Side-chain variants of a minibinder against a CBS domain protein

The target, a CBS domain containing protein from Gammaproteobacteria: MNVSDIMSKTVHTVSPEETLAELRNIFAEVHYHHLLVEQDDLLVGIVSDRDVLAHLSPFAGTEQERACDRNLLELTVRDIMSDSIITIDPDTLIDCASILLLENHISCLPVVDESNRIVGILSWKDILQYHVYGIDNTLDC

The starting design, a 66-residue minibinder: SLSREELRRVLEASAEKLRELFKEFLEMFDEADRRGDHEAIRRIMEAMREDFRLFVAVKRRLRALQ

The two are predicted to dock like this:
């Protein structure tokens, strides 16, 4: 059983040039906790909702907001993303992916092809759902 | 000491018990995710790590018995 059998194939990506303000808006509208950073069709980084929260001023959008608080919103994805990323390929066995998540204390793994193009994302939740409920190809929604 | 068949049954029972725990973890995940509670999500993942490690080991042992 390979990662490609259970991974999420619809992956929301952002460019390195998008701003913290744009990331905040994206994370407010979705239930994803990570976004992959893509440039020229290649994976170049990863950014989490916690990365965004760590760079936001508690005063942004309040009566106490200062000019420096607004300047933080102009930070880019490139400024805050992680570019040291552990990735896997679609043919990786689920048990191997599970070990990588465990050993590296991470919650998701980008799935890339041999050219480093993004083909999916695999999370702890995907792996647990597989073990609890299995794969049901008839639920193709 | 245990026969191949007895060991297989013990491992299968352990895997089933762990799947029941994972179902509870998934329910807690979904609840925490709906409310945007990132600290709860982190704590749930940490709490389940040992059980997940054991499950991976059990699955590997079962495969070796085939």
């Amino acid at each position: 059983m390979n990662v490609s059998d259970i991974m999420s194939k619809t992956v929301h990506t952002v460019s390195p040039e998008e701003t913290l303000a744009e990331l905040r808006n994206i994370f407010a509208e979705v239930h994803y906790h990570h976004l992959l950073v893509e440039q020229d069709d290649l994976l170049v980084g990863i950014v989490s909702d916690r990365d965004v929260l760590a760079h936001l001023s508690p005063f942004a959008g309040t009566e106490q907001e200062r000019a420096c608080d607004r300047n933080l919103l102009e930070l880019t994805v490139r400024d805050i993303m992680s570019d040291s990323i552990i990735t896997i390929d679609p043919d990786t066995l689920i048990d191997c992916a599970s070990i990588l998540l465990l050993e590296n204390h991470i919650s998701c793994l980008p799935v890339v092809d041999e050219s480093n193009r993004i083909v999916g994302i695999l999370s702890w939740k995907d792996i647990l759902q597989y073990h609890v409920y299995g794969i049901d190809n008839t639920l193709d929604c | 000491s245990l026969s191949r068949e007895e060991l297989r049954r013990v491992l299968e029972a352990s895997a089933e018990k762990l799947r029941e725990l994972f179902k509870e973890f998934l329910e807690m995940f979904d609840e925490a995710d709906r409310r945007g509670d990132h600290e709860a999500i982190r704590r749930i993942m940490e709490a389940m790590r040992e059980d997940f490690r054991l499950f991976v080991a059990v699955k590997r042992r079962l495969r070796a018995l085939q």

The site was largely helical, with the target's Leu102, Trp124, Ile127, Leu128 and Val132 forming a hydrophobic surface. Around it lay more polar target residues, including Asp49, Asp95, Lys125, His131 and the loop residues His31, His33 and Ser107. The binder faced this site with two helices.

All structures and binding effects described here were computed, not measured. Each variant was made from the template, the best design up to that point, and compared with it.

1. R53H, in helix 2, was inferior by the score. Arg53 had only grazed the target's Leu102, yet with histidine the binder could not be placed reliably. So slight a contact does not explain the result.

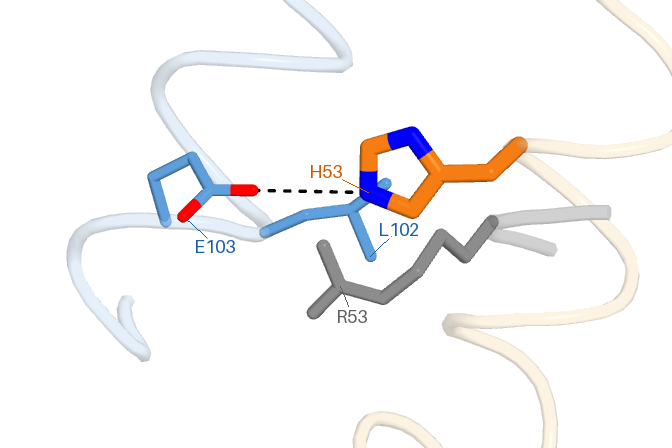
R53H near the target's Leu102 and Glu103, with the old side chain in gray, the new one in orange and target residues in blue. Each close-up shows one of several predicted models, with close polar atoms joined by dashes; the text follows the consensus of the predictions, so the two can differ.

2. M48Y, also in helix 2, was predicted to be damaging. Met48 had rested against the target's Trp124 and Leu128, and the variant had no convincing binding mode. A rigid aromatic ring may be too bulky for a space that accommodated flexible methionine.

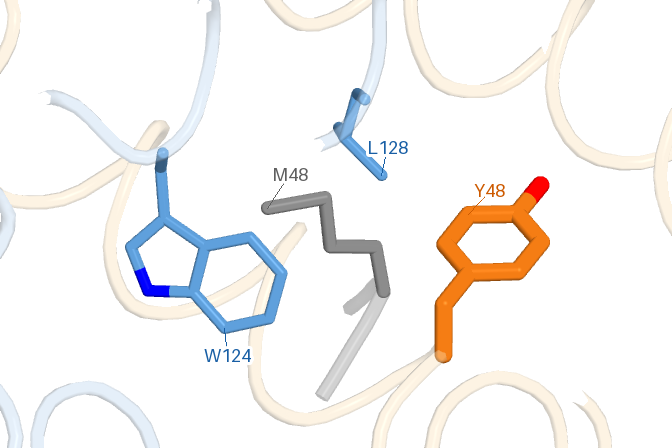
M48Y beside the target's Trp124 and Leu128.

3. F52A was expected to reduce affinity. From helix 2, Phe52 had reached the target's Ser98, Leu102, Trp124, Ile127 and Leu128. Alanine left the binder's placement uncertain, probably because a methyl group cannot fill this mostly hydrophobic patch.

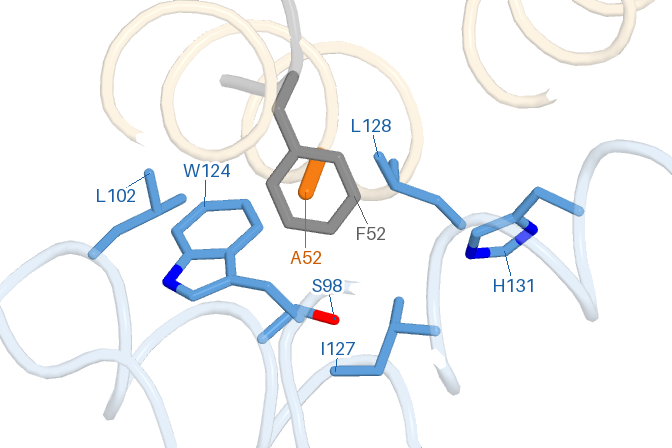
F52A laid onto the template's pose, with target residues including Leu102, Trp124, Ile127 and Leu128.

4. F55P was predicted to destabilize the complex. Phe55 had leaned on the target's His131, and no dependable pose emerged with proline. Proline removes both the aromatic ring and a backbone hydrogen bond donor, so it may also have distorted helix 2.

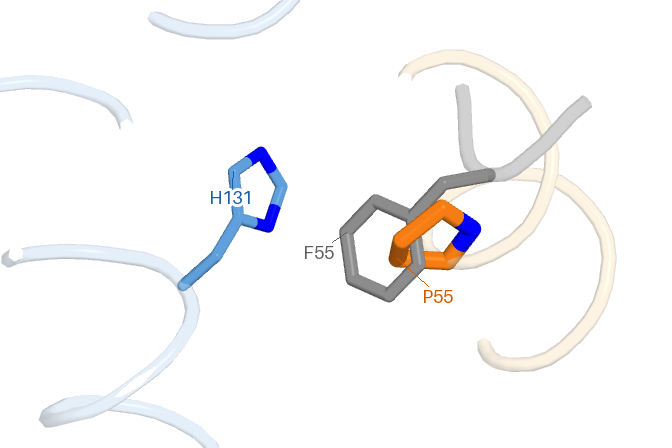
F55P next to the target's His131.

5. D33E, in helix 1, was expected to enhance affinity and entered the template. Asp33 had hydrogen bonded to the target's His33. Glu33 instead packed against the target's His31, made a backbone hydrogen bond with it and formed a salt bridge with Lys125. The extra methylene presumably brought these partners within reach. Meanwhile, the binder's His38 gained packing on the target's His33, and its Met45 lost contact with Trp124.

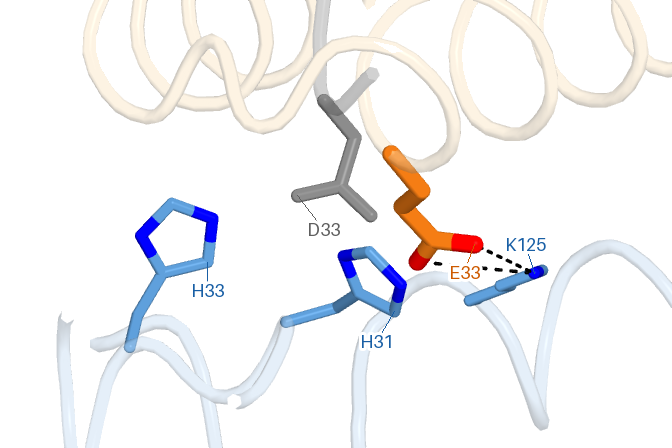
D33E among the target's His31, His33 and Lys125.

6. D30N, in helix 1, was inferior by the score. Asp30 had formed a salt bridge with the target's Lys125, whereas Asn30 found no lasting partner and the binder adopted a different pose. The two side chains are similar in size, which points to the lost charge.

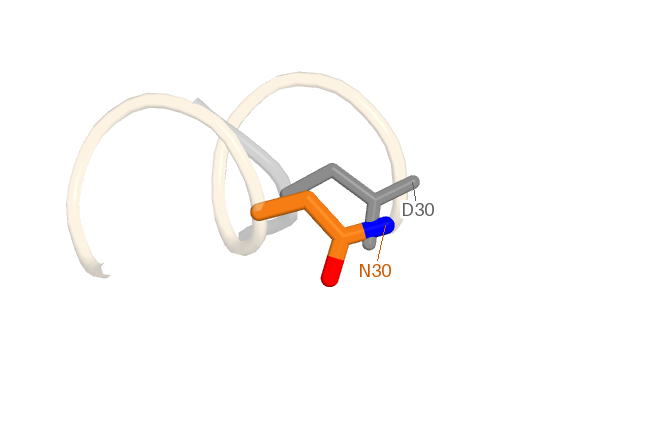
D30N with the old binder laid onto the new pose and no target residue near enough to draw.

7. H38Y, in helix 2, was predicted to be damaging. His38 had hydrogen bonded to the target's Asp49 and Phe27 backbone while packing against His31 and His33. Tyrosine kept only the His33 contact, and the binder's Glu33 lost its packing on His31. The compact imidazole, with two nitrogens, seems better suited to this polar corner.

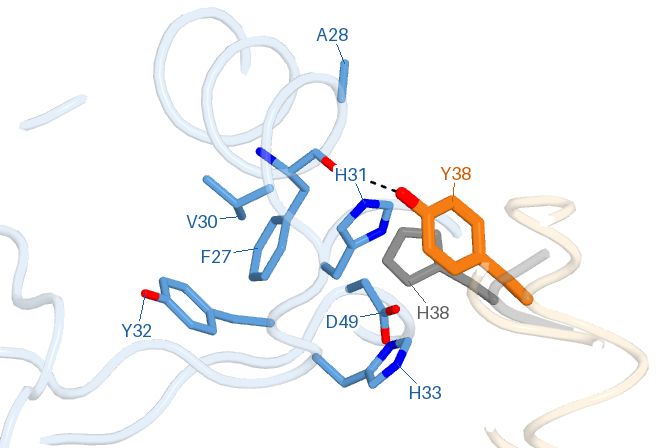
H38Y with target residues including Phe27, His31, His33 and Asp49.

8. F55Y was expected to reduce affinity. Unlike Phe55, which touched the target's His131, Tyr55 held no consistent contact. The binder shifted, and its Glu33 stopped packing on the target's His31. The added hydroxyl may have been hard to accommodate in the earlier arrangement.

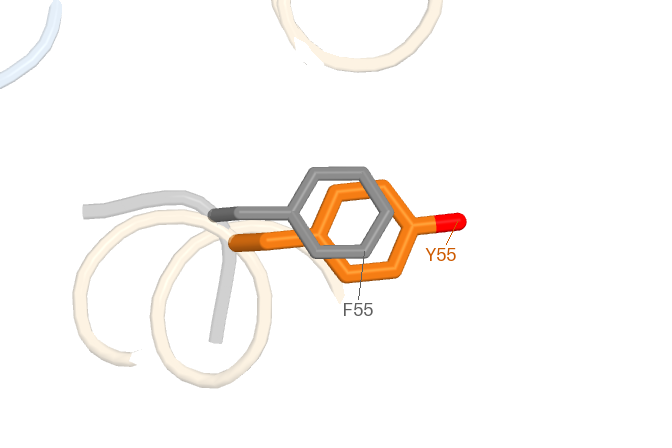
F55Y with the old binder superimposed on the new pose and no target residue within drawing distance.

9. F55T was far inferior by the score. With threonine replacing the ring that had met the target's His131, the binder had no reliable placement. Threonine is small, polar and a poor helix former, and any of these traits could have contributed.

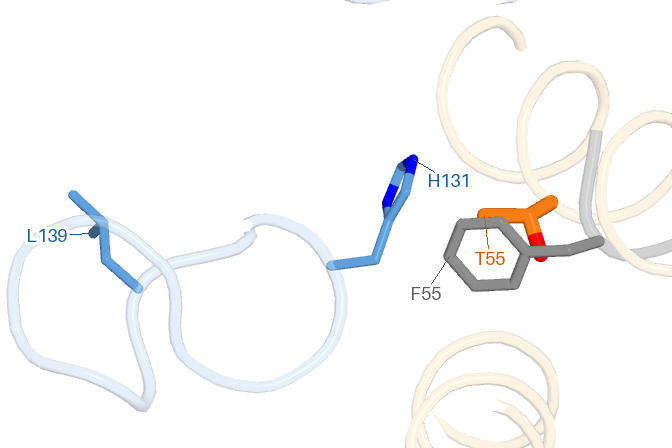
F55T near the target's His131 and Leu139.

10. M48V was predicted to be advantageous and was carried forward. Valine kept methionine's contacts with the target's Trp124 and Leu128, while the binder's Phe22 and Phe29 gained packing on the target's His131 and Lys125, respectively. A compact hydrophobic residue here may have let helix 1 settle more closely.

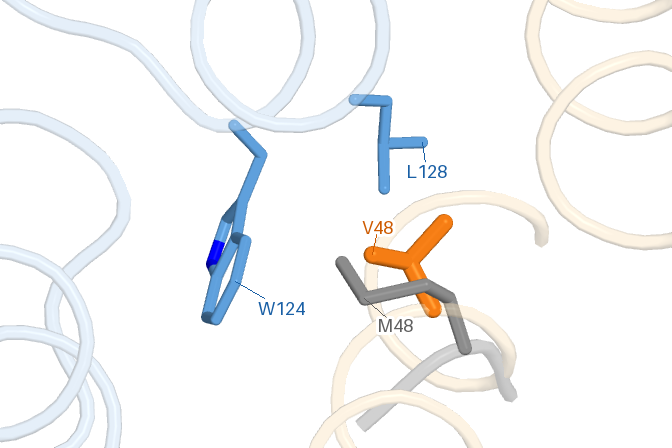
M48V beside the target's Trp124 and Leu128.

11. F52V was predicted to destabilize the complex severely. Phe52 had spanned the target's Ser98, Leu102, Trp124, Ile127, Leu128 and His131, but valine reached only Trp124. The binder's Leu26 also lost contact with Lys125, and its Val48 with Trp124. Together with F52A, this suggests that the position needs size as well as hydrophobicity.

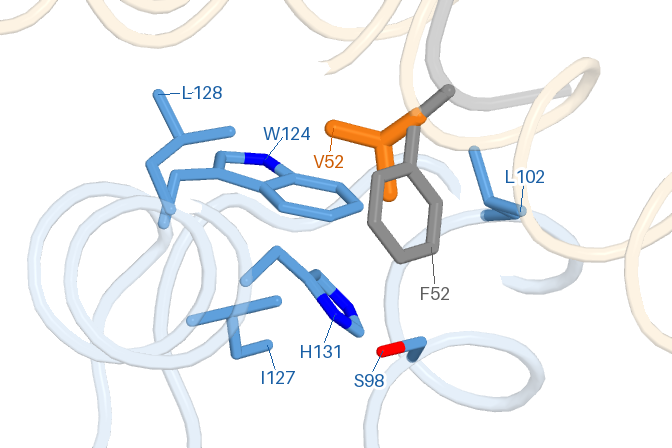
F52V with the target's Ser98, Leu102, Trp124, Ile127, Leu128 and His131.

12. R60T, in helix 2, was expected to reduce affinity. Arg60 had only brushed the target's Ile99, and threonine made no persistent contact. The binder's Arg63 gained a salt bridge with the target's Asp95, but its Phe22, Leu26 and Val48 lost packing on His131, Lys125 and Trp124, respectively. The effect was probably indirect.

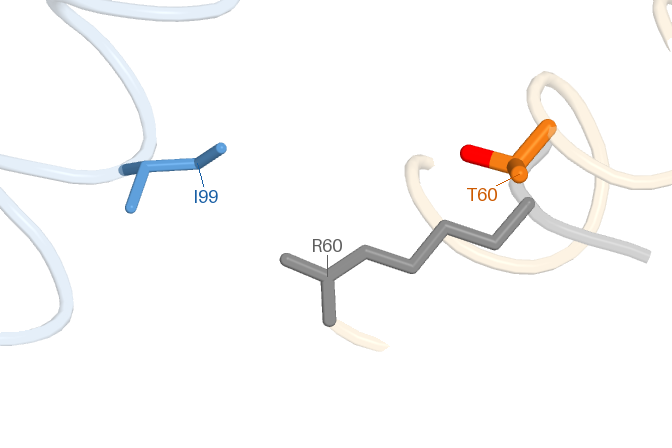
R60T near the target's Ile99.

13. V48K was predicted to be highly damaging. Val48 had sat against the target's Trp124 and Leu128, and lysine gave no trustworthy pose. Burying a long, charged side chain against these hydrophobic residues would likely be costly.

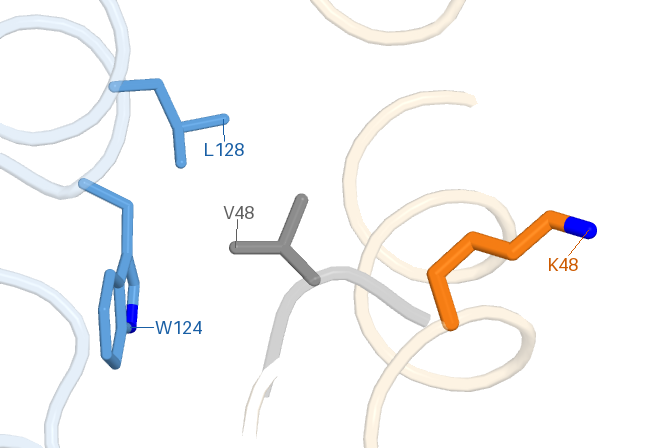
V48K laid onto the template's pose, beside the target's Trp124 and Leu128.

14. F25Y, in helix 1, was superior by the score and joined the template. Both rings merely skimmed the target's Leu128, so the local contacts offer no explanation. Elsewhere, the binder's His38 gained a hydrogen bond to the target's Phe27 backbone and its Met45 gained packing on His33, while its Phe22 lost contact with His131.

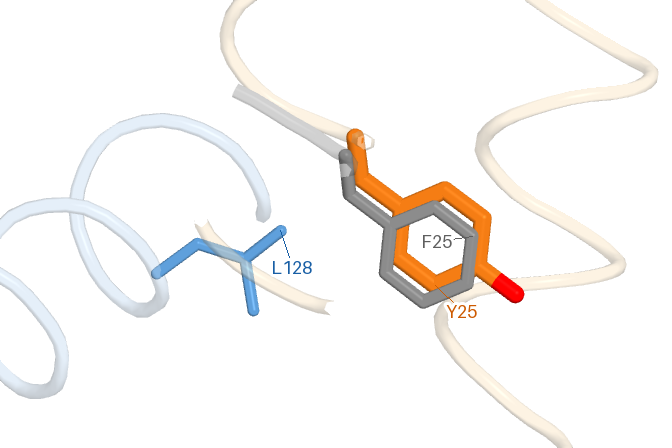
F25Y near the target's Leu128.

15. L26S+F55Q was expected to reduce affinity sharply. Leu26, in helix 1, had packed against the target's Lys125, Leu128, Gln129, Val132 and Tyr133, and Phe55 against His131. With both made polar, the binder could not be positioned with confidence. Lost hydrophobic packing is a plausible cause, though the two mutations' shares cannot be separated.

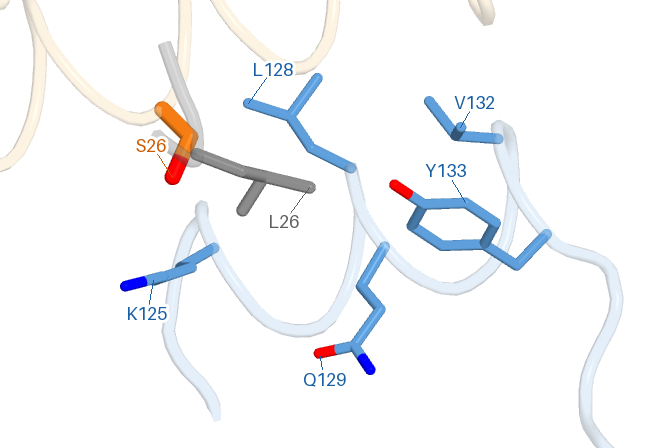
L26S with the target's Lys125, Leu128, Gln129, Val132 and Tyr133.

16. M45E+L62K, both in helix 2, was predicted to stabilize the complex, and the pair was kept. Met45 had packed on the target's His33, whereas Glu45 hydrogen bonded to His33 and Ser107 and lay against Trp124. Position 62 had no stable contact before or after. The binder's Tyr25, Glu33 and His38 gained packing, although its Arg42 lost a hydrogen bond to His33. A carboxylate plausibly suits these polar loop residues, but neither mutation was tested alone.

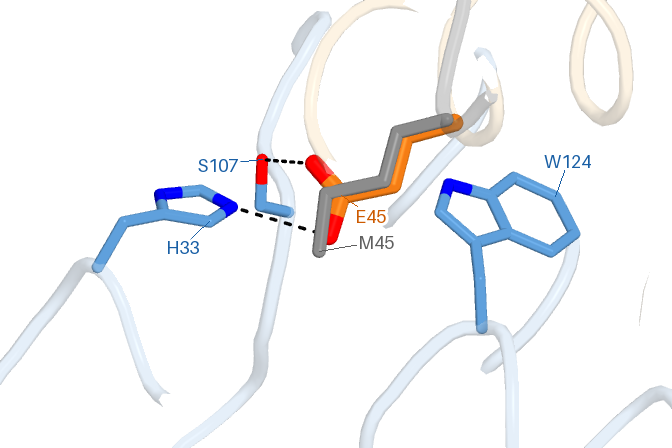
M45E among the target's His33, Ser107 and Trp124.

17. M28Y+R49E was predicted to be tolerated, scoring about the same, so the template stayed unchanged. Neither residue at position 28, in helix 1, engaged the target consistently. In helix 2, Arg49 had packed on the target's Leu102 and His105 and hydrogen bonded to the Ile106 backbone. Glu49 packed on Leu102 and Trp124 and hydrogen bonded to His105, while the binder's Glu45 gained packing on Ser107. One set of contacts may have offset the other.

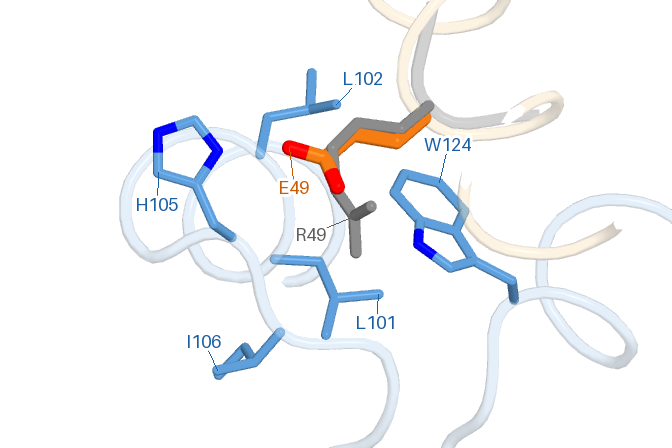
R49E with the target's Leu101, Leu102, His105, Ile106 and Trp124.

18. F22W+R53E was inferior by the score. In helix 1, Trp22 kept the contact with the target's Leu128 and added His131, and the binder's Arg19 engaged Val132. However, Glu53 scarcely reached the target's Leu102, which Arg53 had held through packing and a backbone hydrogen bond. The binder's Glu45 also lost its hydrogen bond to Ser107, and its Phe52 lost contact with Leu128. The losses may have outweighed the gains, but either mutation could be responsible.

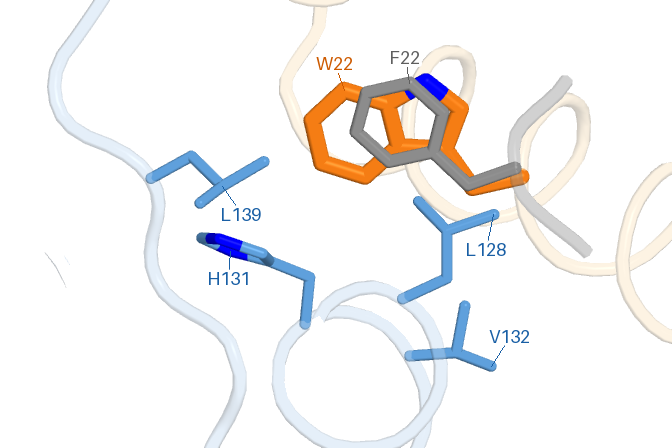
F22W with the target's Leu128, His131, Val132 and Leu139.

The best design overall was variant 16, which carried F25Y+D33E+M45E+M48V+L62K. It was far superior to the start by the score, and its interface was predicted with confidence.

Its sequence: SLSREELRRVLEASAEKLRELFKEYLEMFDEAERRGDHEAIRRIEEAVREDFRLFVAVKRRKRALQ

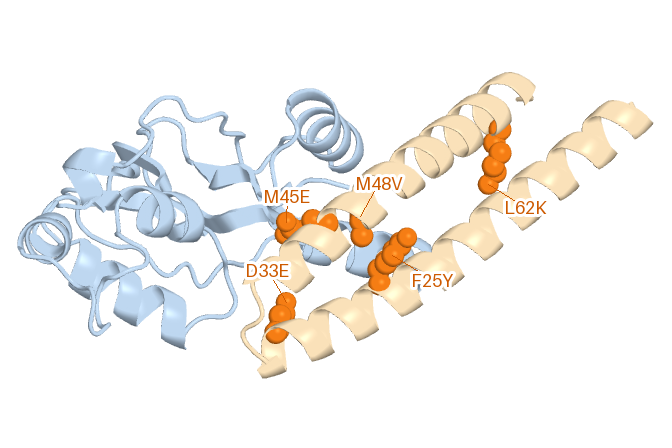
The whole final complex, with the target in pale blue, the binder in pale orange and side chains that differ from the start as orange spheres.

Against this target, the predictions favored a closely fitted hydrophobic center. The binder's large Phe52 covered the patch around the target's Leu102, Trp124 and Leu128, and beside it compact Val48 was preferred to methionine. The binder's Leu26 lay along the target helix from Lys125 to Tyr133, and its Phe55, against His131, outranked every replacement tried.

Around that center, they favored polar side chains with suitable charge and reach. The binder's Asp30 and Glu33 paired with the target's Lys125, and its His38 hydrogen bonded to Asp49 and nearby target backbone. Its Glu45 linked the target's His33 and Ser107, although that gain was seen only alongside L62K. Tyrosine was preferred at binder position 25, and arginine at 53 and 60, for less obvious reasons.

The predictions argued against shrinking binder position 52, putting an aromatic ring or a positive charge at 48, neutralizing Asp30, or replacing His38 or Phe55, even with tyrosine.